Q: The target is an AraC family transcriptional regulator from Sphingobacteriaceae: MLKAAKILEEQMTQKFPGVNALATSVQVSPSKLKRDFKKEHGLTPLEYFRTRQIIYITGMLNGRQKTIKELAMMLGFKKISAFSVWYRKISGTDII

The starting nanobody, numbered sequentially like the target, is: QVQLVESGGGMVQPGGSLRLSCAASGFTFSIIGMSWVRRAPGKGPEWVSTIFLKGGKKSYADSVKGRFTISRDNAKNTLYLQMNSLKPEDTALYYCTADSRSGSSGPGIISVYWGQGTQVTVSS

Computed backbone of the complex, before any changes:
């Protein structure tokens, strides 16, 4: 499961790869991946991915290294408003 | 509300050691895990280490494996990072973060709280 977590961290500025694709990459069944990943990390693969994205987004904003617009574009959002709604949905906090 | 206060940073020569602390308070949510994240001058955030409170599992970035140890004292609500064999490239502002599952009956929302950071400088 450490290999699966590294893949998610390397891809955190991209779309979630999906449980099936991730399971293939680490050569286990999707069921085994989900069970073992949650046992080891206390989170589903998607929750882990979102956590790393939140850490990245807040780190870049706090360090003033990216604007909200730049982060929205990097993460594949067409509108800043869609990015802001998504961010609040996954973090429980408005993006500033 | 969750508050995180880092301490223990400072200047140290290469090969030296430091121990960072993160005092956590104001827990009104279930905390899932805690992490150390660092930011070197002019660089973006780099994940360093995570400890998961359920099960006590630990993980490390490859760049720090074997040199850094994450730990927690549950009685004091304090997260630690023992940093040994420090290198100039470890110079950074080190942040404590905490993940919690907030307000939801399912695996939906994960909130991440941040401390203010503590500076670590490794130079001769």
């Amino acid at each position: 499961m450490l290999k699966a977590a590294k893949i998610l961290e390397e891809q955190m500025t991209q779309k979630f790869p999906g449980v099936n694709a991730l399971a293939t990459s680490v050569q286990v069944s999707p069921s085994k991946l989900k069970r073992d990943f949650k046992k080891e990390h206390g989170l589903t693969p998607l929750e882990y991915f979102r956590t790393r994205q939140i850490i990245y987004i807040t780190g870049m904003l706090n360090g003033r290294q990216k604007t909200i617009k730049e982060l929205a574009m990097m993460l594949g959002f067409k509108k800043i408003s869609a990015f802001s709604v998504w961010y609040r949905k996954i973090s429980g906090t408005d993006i500033i | 509300q969750v508050q995180l206060v880092e301490s223990g940073g400072g200047m140290v020569q290469p090969g030296g050691s430091l121990r960072l602390s993160c005092a956590a308070s104001g827990f009104t949510f279930s905390i899932i895990g805690m992490s150390w994240v660092r930011r070197a001058p002019g660089k973006g955030p780099e994940w360093v280490s995570t400890i998961f409170l359920k099960g006590g599992k630990k993980s490390y970035a490859d760049s720090v494996k074997g040199r850094f140890t994450i730990s927690r004292d549950n009685a004091k609500n304090t997260l630690y990072l023992q940093m040994n064999s420090l290198k100039p490239e470890d110079t950074a502002l080190y942040y404590c973060t905490a993940d919690s599952r907030s307000g939801s009956s399912g695996p939906g929302i994960i909130s991440v709280y941040w401390g203010q950071g503590t500076q670590v400088t490794v130079s001769s």

A: However plausible, the structures and binding effects described here are computed, not measured.

Q: What comes of giving the binder threonine in place of Ser35, arginine in place of Phe52, tryptophan in place of Arg101 and methionine in place of Ile110?

A: These positions span all three binding loops (CDRs), with no reliable starting contacts. The variant is inferior by the score. Neither sequence docks convincingly, so contacts offer no explanation.

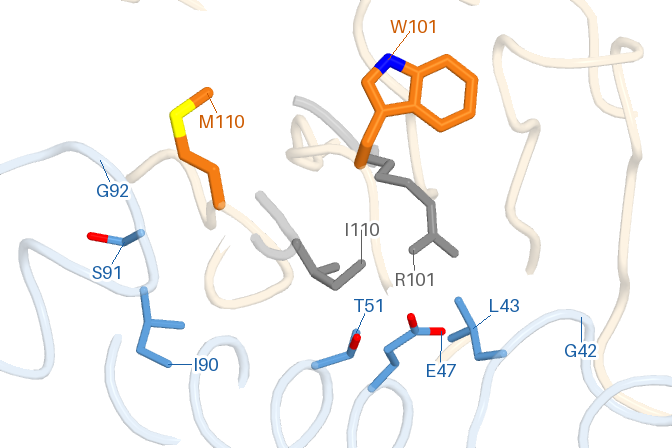
Binder Met110 and Trp101 appear with target Leu43, Glu47 and Ile90, with old side chains gray, new ones orange and target residues blue. The close-ups each come from a single predicted structure, whose polar contacts are dashed; the text counts only contacts that most of the models share.

Q: And tyrosine in place of Ile32, leucine in place of Phe52, glutamate in place of Gly108 and methionine in place of Ile109?

A: This set, also spanning all three loops, is predicted to weaken binding. Its placement remains uncertain.

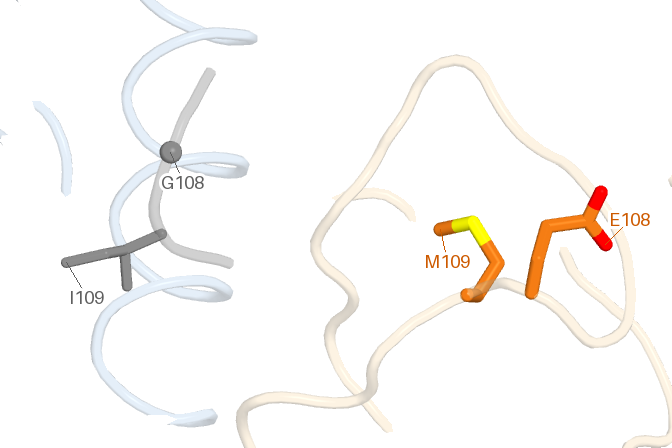
Binder Met109 and Glu108 are overlaid with the parent, with no target residue close enough to draw.

Q: What about glutamine in place of Phe52, arginine in place of Lys57, tryptophan in place of Thr97 and aspartate in place of Ile110?

A: This CDR2 and CDR3 variant is less likely to bind, by the model, and again has no dependable interface.

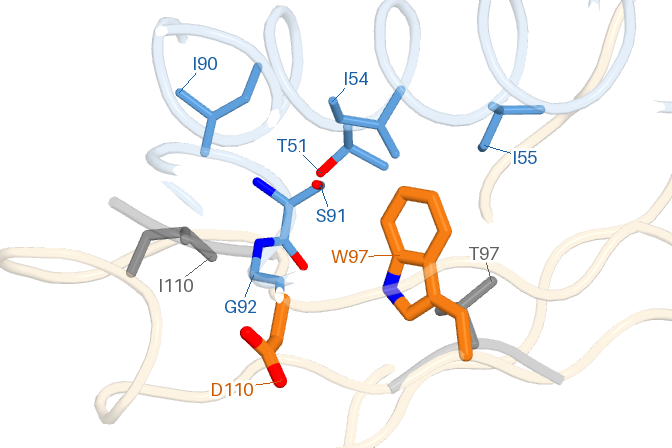
Binder Asp110 and Trp97, overlaid with the parent, appear with target Ile54, Ile55 and Ile90.

Q: Arginine in place of Phe52, asparagine in place of Gly56, alanine in place of Ser111 and leucine in place of Val112?

A: It is expected to be a weaker binder, with its position unresolved. The start remains the parent sequence.

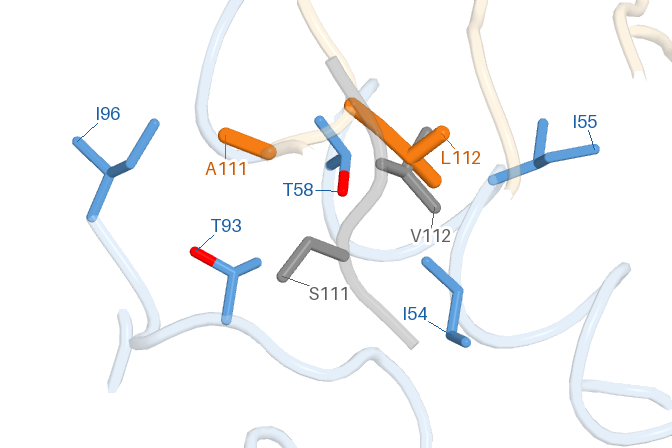
Binder Leu112 and Ala111, overlaid with the parent, appear with target Ile54, Ile55 and Thr93.

Q: How about arginine in place of Phe52, tyrosine in place of Asp99, arginine in place of Ser111 and leucine in place of Val112?

A: This is predicted to strengthen binding and becomes the parent sequence, now confidently docked. In CDR2, Arg52 hydrogen-bonds to the target backbone at Lys39 and Glu40. In CDR3, Tyr99 rests against target Leu43, Leu112 meets target Ile54 and Ile55, and Arg111 grazes the target from Ser91 to Thr93. Covering hydrophobic surface probably helps, though Arg52 and Leu112 do not suffice in the previous round.

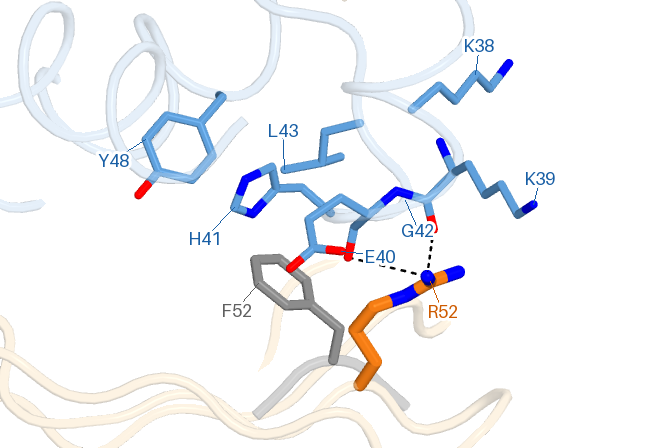
Arginine in place of binder Phe52 appears with target Lys39, Glu40 and His41.

Q: Next come alanine in place of Ile32, phenylalanine in place of Arg52 and arginine in place of Lys57. What happens?

A: Besides Arg52's backbone bonds, the parent has Ile32 against target Gly42 and Leu43, and Lys57 salt-bridged to target Glu40. The variant is far inferior by the score. Confident docking disappears, perhaps because phenylalanine cannot make those bonds and alanine covers less surface.

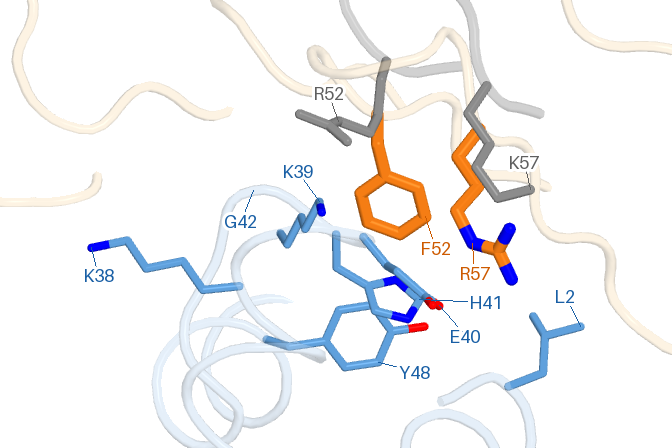
Binder Phe52 and Arg57 appear with target Lys39, Glu40 and His41.

Q: Within CDR3, serine in place of Arg101, leucine in place of Arg111 and lysine in place of Leu112?

A: Arg101 pairs with target Glu47, Arg111 makes only glancing contact, and Leu112 covers two target isoleucines. The swaps are predicted to weaken binding greatly. No reliable pose remains, and a charged lysine on that hydrophobic patch is a plausible cause.

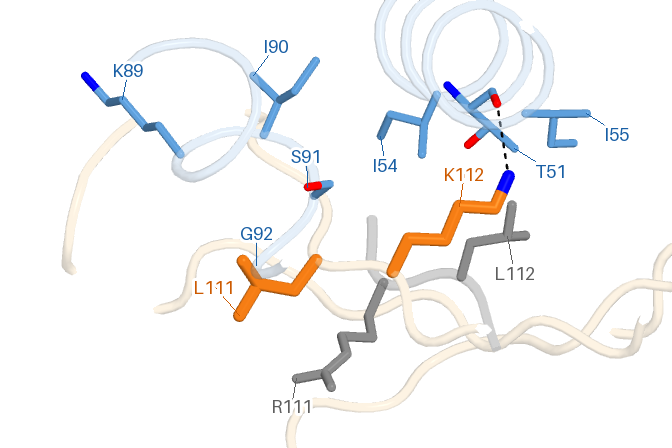
Binder Lys112 and Leu111 appear with target Ile54, Ile55 and Ser91.

Q: Also in CDR3, leucine in place of Ser102, serine in place of Gly103 and alanine in place of Ile109?

A: Only Ile109 touches the target, lightly, at Lys89 and Ile90. The variant is expected to be a much stronger binder and becomes the parent sequence. Leu102 settles against target Ser91 and Ala109 against target Ile90, while Arg111 gains a hydrogen bond to target Thr93. Ser103 has no stable contact. The loop may simply fit more closely.

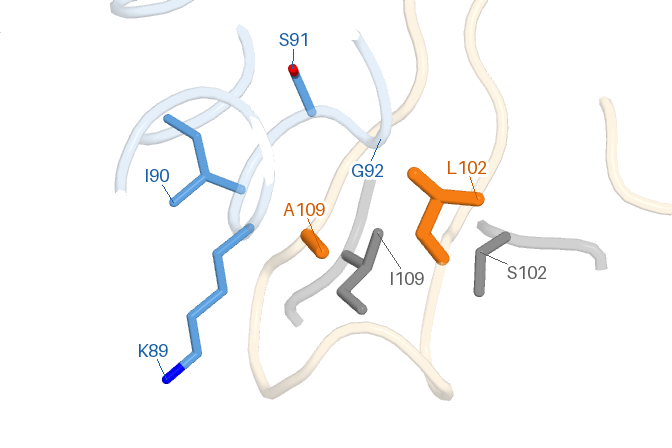
Binder Ala109 and Leu102 appear with target Lys89, Ile90 and Ser91.

Q: What of glutamine in place of Thr50, glutamate in place of Lys54, proline in place of Arg101 and arginine in place of Ser104?

A: Only Arg101 has steady target contacts, bonding to Glu47 and the Gly42 backbone but lying near positively charged Lys38. Superior by the score, this variant becomes the parent sequence. Pro101 leans on target Glu47, Gln50 brushes target His41, and Ile110 shifts onto target Leu43 and Arg50. Glu54 and Arg104 find no lasting partner. Relief of charge repulsion may outweigh the lost bonds, including Arg111's.

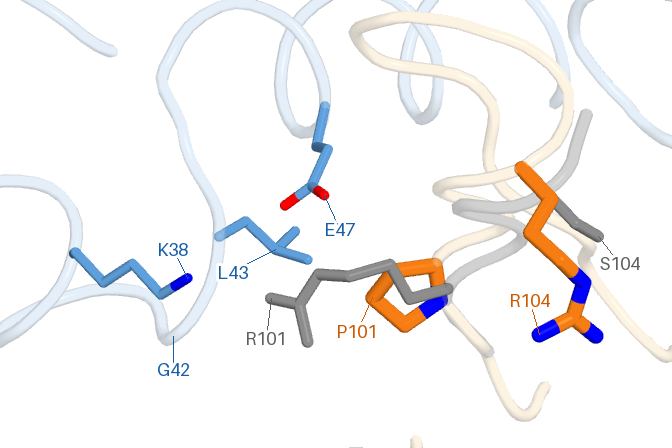
Binder Pro101 and Arg104 appear with target Lys38, Leu43 and Glu47.

Q: Serine in place of Leu102, glutamate in place of Pro107 and valine in place of Ile110?

A: Leu102 meets target Ser91, Pro107 skims target Leu46, and Ile110 covers target Leu43 and Arg50. Binding is predicted to weaken. Ser102 loses contact, and Val110 moves to target Glu47 while keeping a backbone bond to target Ile90. The smaller side chains probably pack less well.

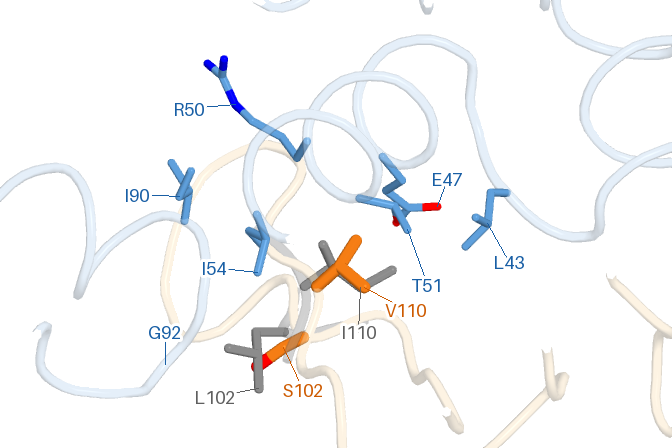
Binder Val110 and Ser102 appear with target Leu43, Glu47 and Ile90.

Q: Lysine in place of Arg52, threonine in place of Tyr99, threonine in place of Leu102 and asparagine in place of Ser105?

A: In order, the originals touch target Lys39, Leu43, Ser91 and, faintly, Lys89. By the model, the variant is far less likely to bind. It has no trustworthy pose, possibly because several contacts are disturbed together.

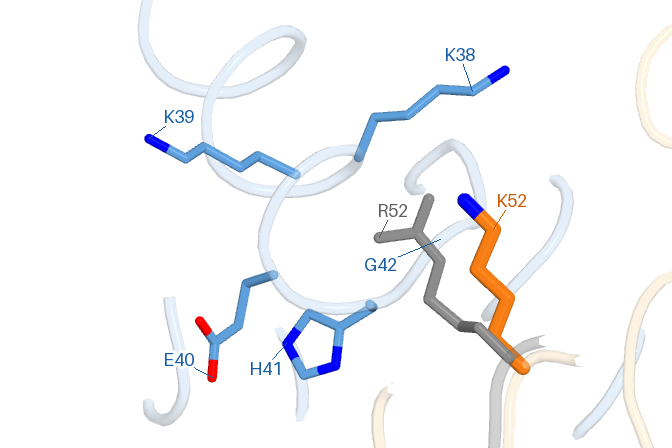
Lysine in place of binder Arg52 appears with target Lys39, His41 and Gly42.

Q: And serine in place of Gln50, glycine in place of Tyr99 and aspartate in place of Gly108?

A: Gln50 brushes target His41, Tyr99 covers target Leu43, and Gly108 skims target Leu46, Glu47 and Arg50. A much weaker binder is expected. Docking becomes uncertain, perhaps because the ring is gone and aspartate repels that glutamate.

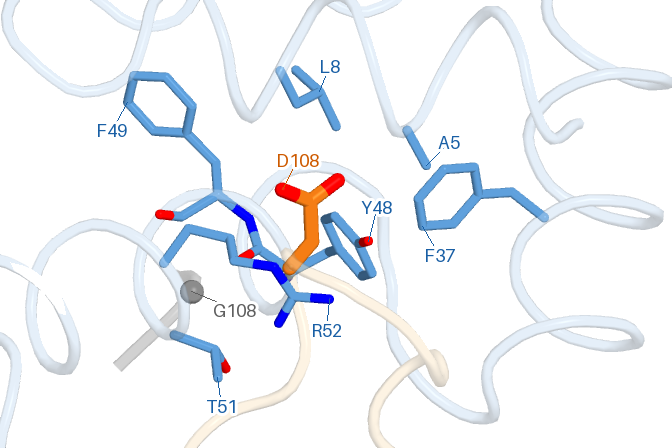
Binder Asp108, overlaid on the parent's pose, appears with target Phe37, Tyr48 and Phe49.

Q: Valine in place of Ile32, tryptophan in place of Tyr99, proline in place of Leu102 and glycine in place of Arg111?

A: Ile32 and Tyr99 share target Leu43, while Leu102 and Arg111 meet target Ser91 and Thr93. By the score this is far inferior, and its placement is unclear. Tryptophan may crowd the site, or proline and glycine may reshape CDR3.

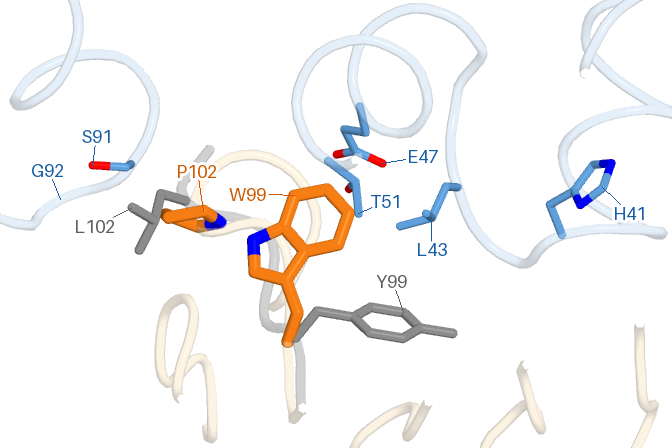
Binder Trp99 and Pro102, overlaid on the parent's pose, appear with target Leu43 and Ser91.

Q: What follows from phenylalanine in place of Arg52, arginine in place of Pro101, valine in place of Ala109 and valine in place of Leu112?

A: Their target partners are, respectively, the Lys39 backbone, Glu47, Ile90 and the patch of Thr51, Ile54 and Ile55. The set is predicted to weaken binding. Phe52 keeps contact without the hydrogen bond, Arg101 restores both salt bridge and repulsion, and Val112 reaches only target Ile54. The losses may outweigh Val109's added contact with target Ser91.

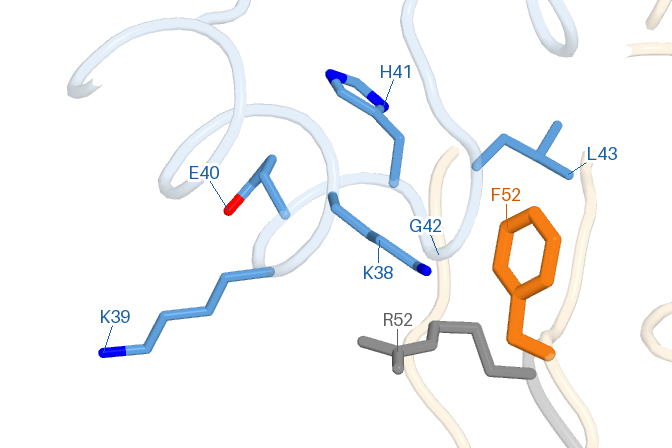
Phenylalanine in place of binder Arg52 appears with target His41, Gly42 and Leu43.

Q: Arginine in place of Lys57, tyrosine in place of Leu102, glutamine in place of Ser105 and isoleucine in place of Pro107?

A: The originals contact target Glu40, Ser91 and, lightly, Lys89 and Leu46. Binding is less likely, by the model. Yet Arg57 keeps the salt bridge, and Tyr102 and Ile107 add hydrogen bonds. Lost packing at binder Ile110 and Arg111 may matter, but the contacts do not clearly explain the result.

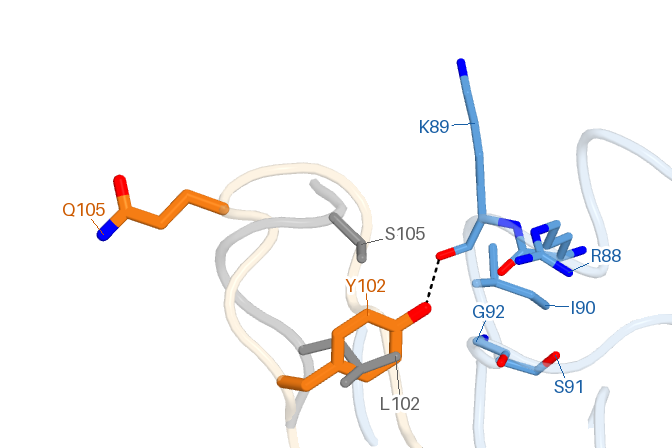
Binder Tyr102 and Gln105 appear with target Arg88, Lys89 and Gly92.

Q: Threonine in place of Arg52, tyrosine in place of Ser105 and phenylalanine in place of Gly108?

A: Arg52 bonds to target Lys39, while the others graze the target around Lys89 and Leu46. This is expected to be a far weaker binder. Both rings make contact, but short Thr52 lacks the backbone bond and Lys57 loses its salt bridge, which probably costs more.

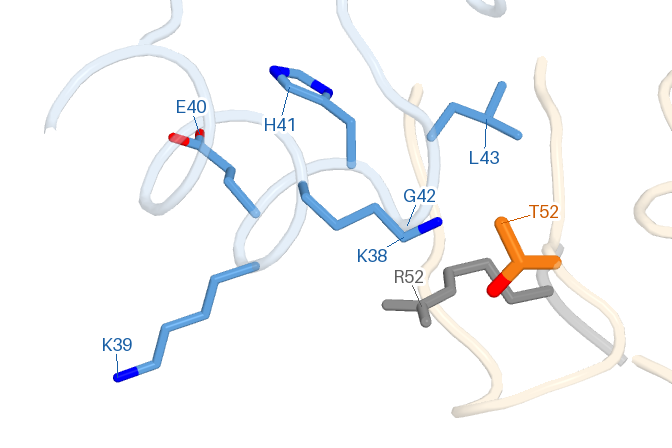
Threonine in place of binder Arg52 appears with target Lys39, Gly42 and Leu43.

Q: How about glutamine in place of Arg52, arginine in place of Lys57, lysine in place of Pro101 and methionine in place of Gly108?

A: The first three engage target Lys39, Glu40 and Glu47, and Gly108 makes slight contact around target Leu46. The result is inferior by the score. Arg57 takes over the backbone bond but abandons target Glu40, and Tyr99 leaves target Leu43. Lys101's salt bridge and Met108's added contacts apparently do not compensate.

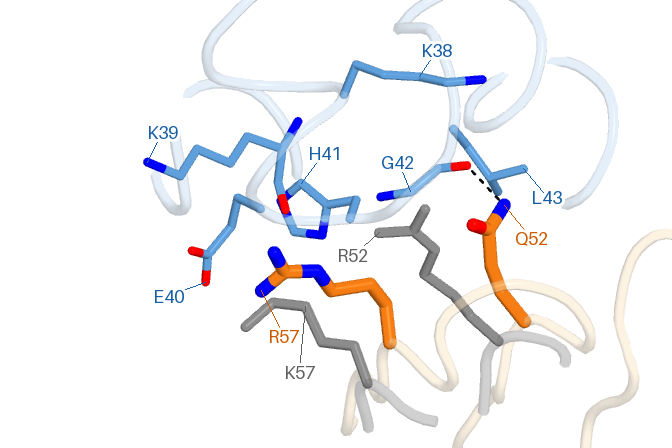
Binder Gln52 and Arg57 appear with target Lys39, Glu40 and His41.

Q: Which design comes out best?

A: The ninth round's, which carries the swaps from rounds five, eight and nine and is expected to bind far more strongly than the start: QVQLVESGGGMVQPGGSLRLSCAASGFTFSIIGMSWVRRAPGKGPEWVSQIRLEGGKKSYADSVKGRFTISRDNAKNTLYLQMNSLKPEDTALYYCTAYSPLSRSGPGAIRLYWGQGTQVTVSS

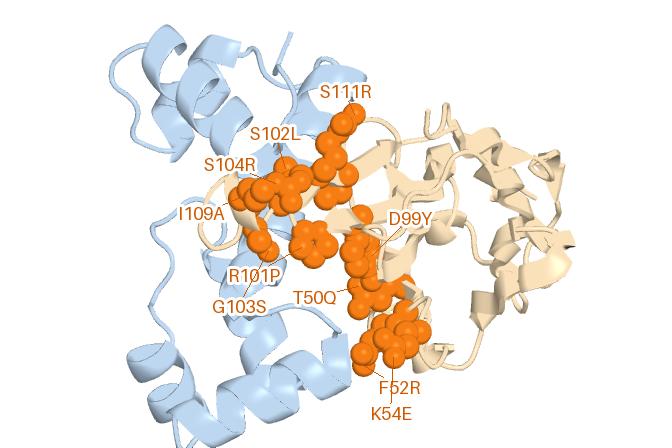
The whole complex has the target pale blue, the binder pale orange and side chains changed from the start as orange spheres.

Q: What does this target want from a binder?

A: The predictions favor hydrophobic cover for target Leu43 from binder Ile32, Tyr99 and Ile110, and for target Ile54 and Ile55 from binder Leu112, supported by framework Val37, Pro45 and Trp114. Around target Ile90 and Ser91, they favor small Ala109, nonpolar Leu102 and Ile110's backbone bond. In CDR2, they favor long, positive side chains: Arg52 for the target's Lys39 backbone and Lys57 for its Glu40.

They argue against replacing binder Arg52 or Tyr99, shrinking or charging Leu112, and enlarging Gly108. Because the swaps come in groups, each of these preferences is an inference.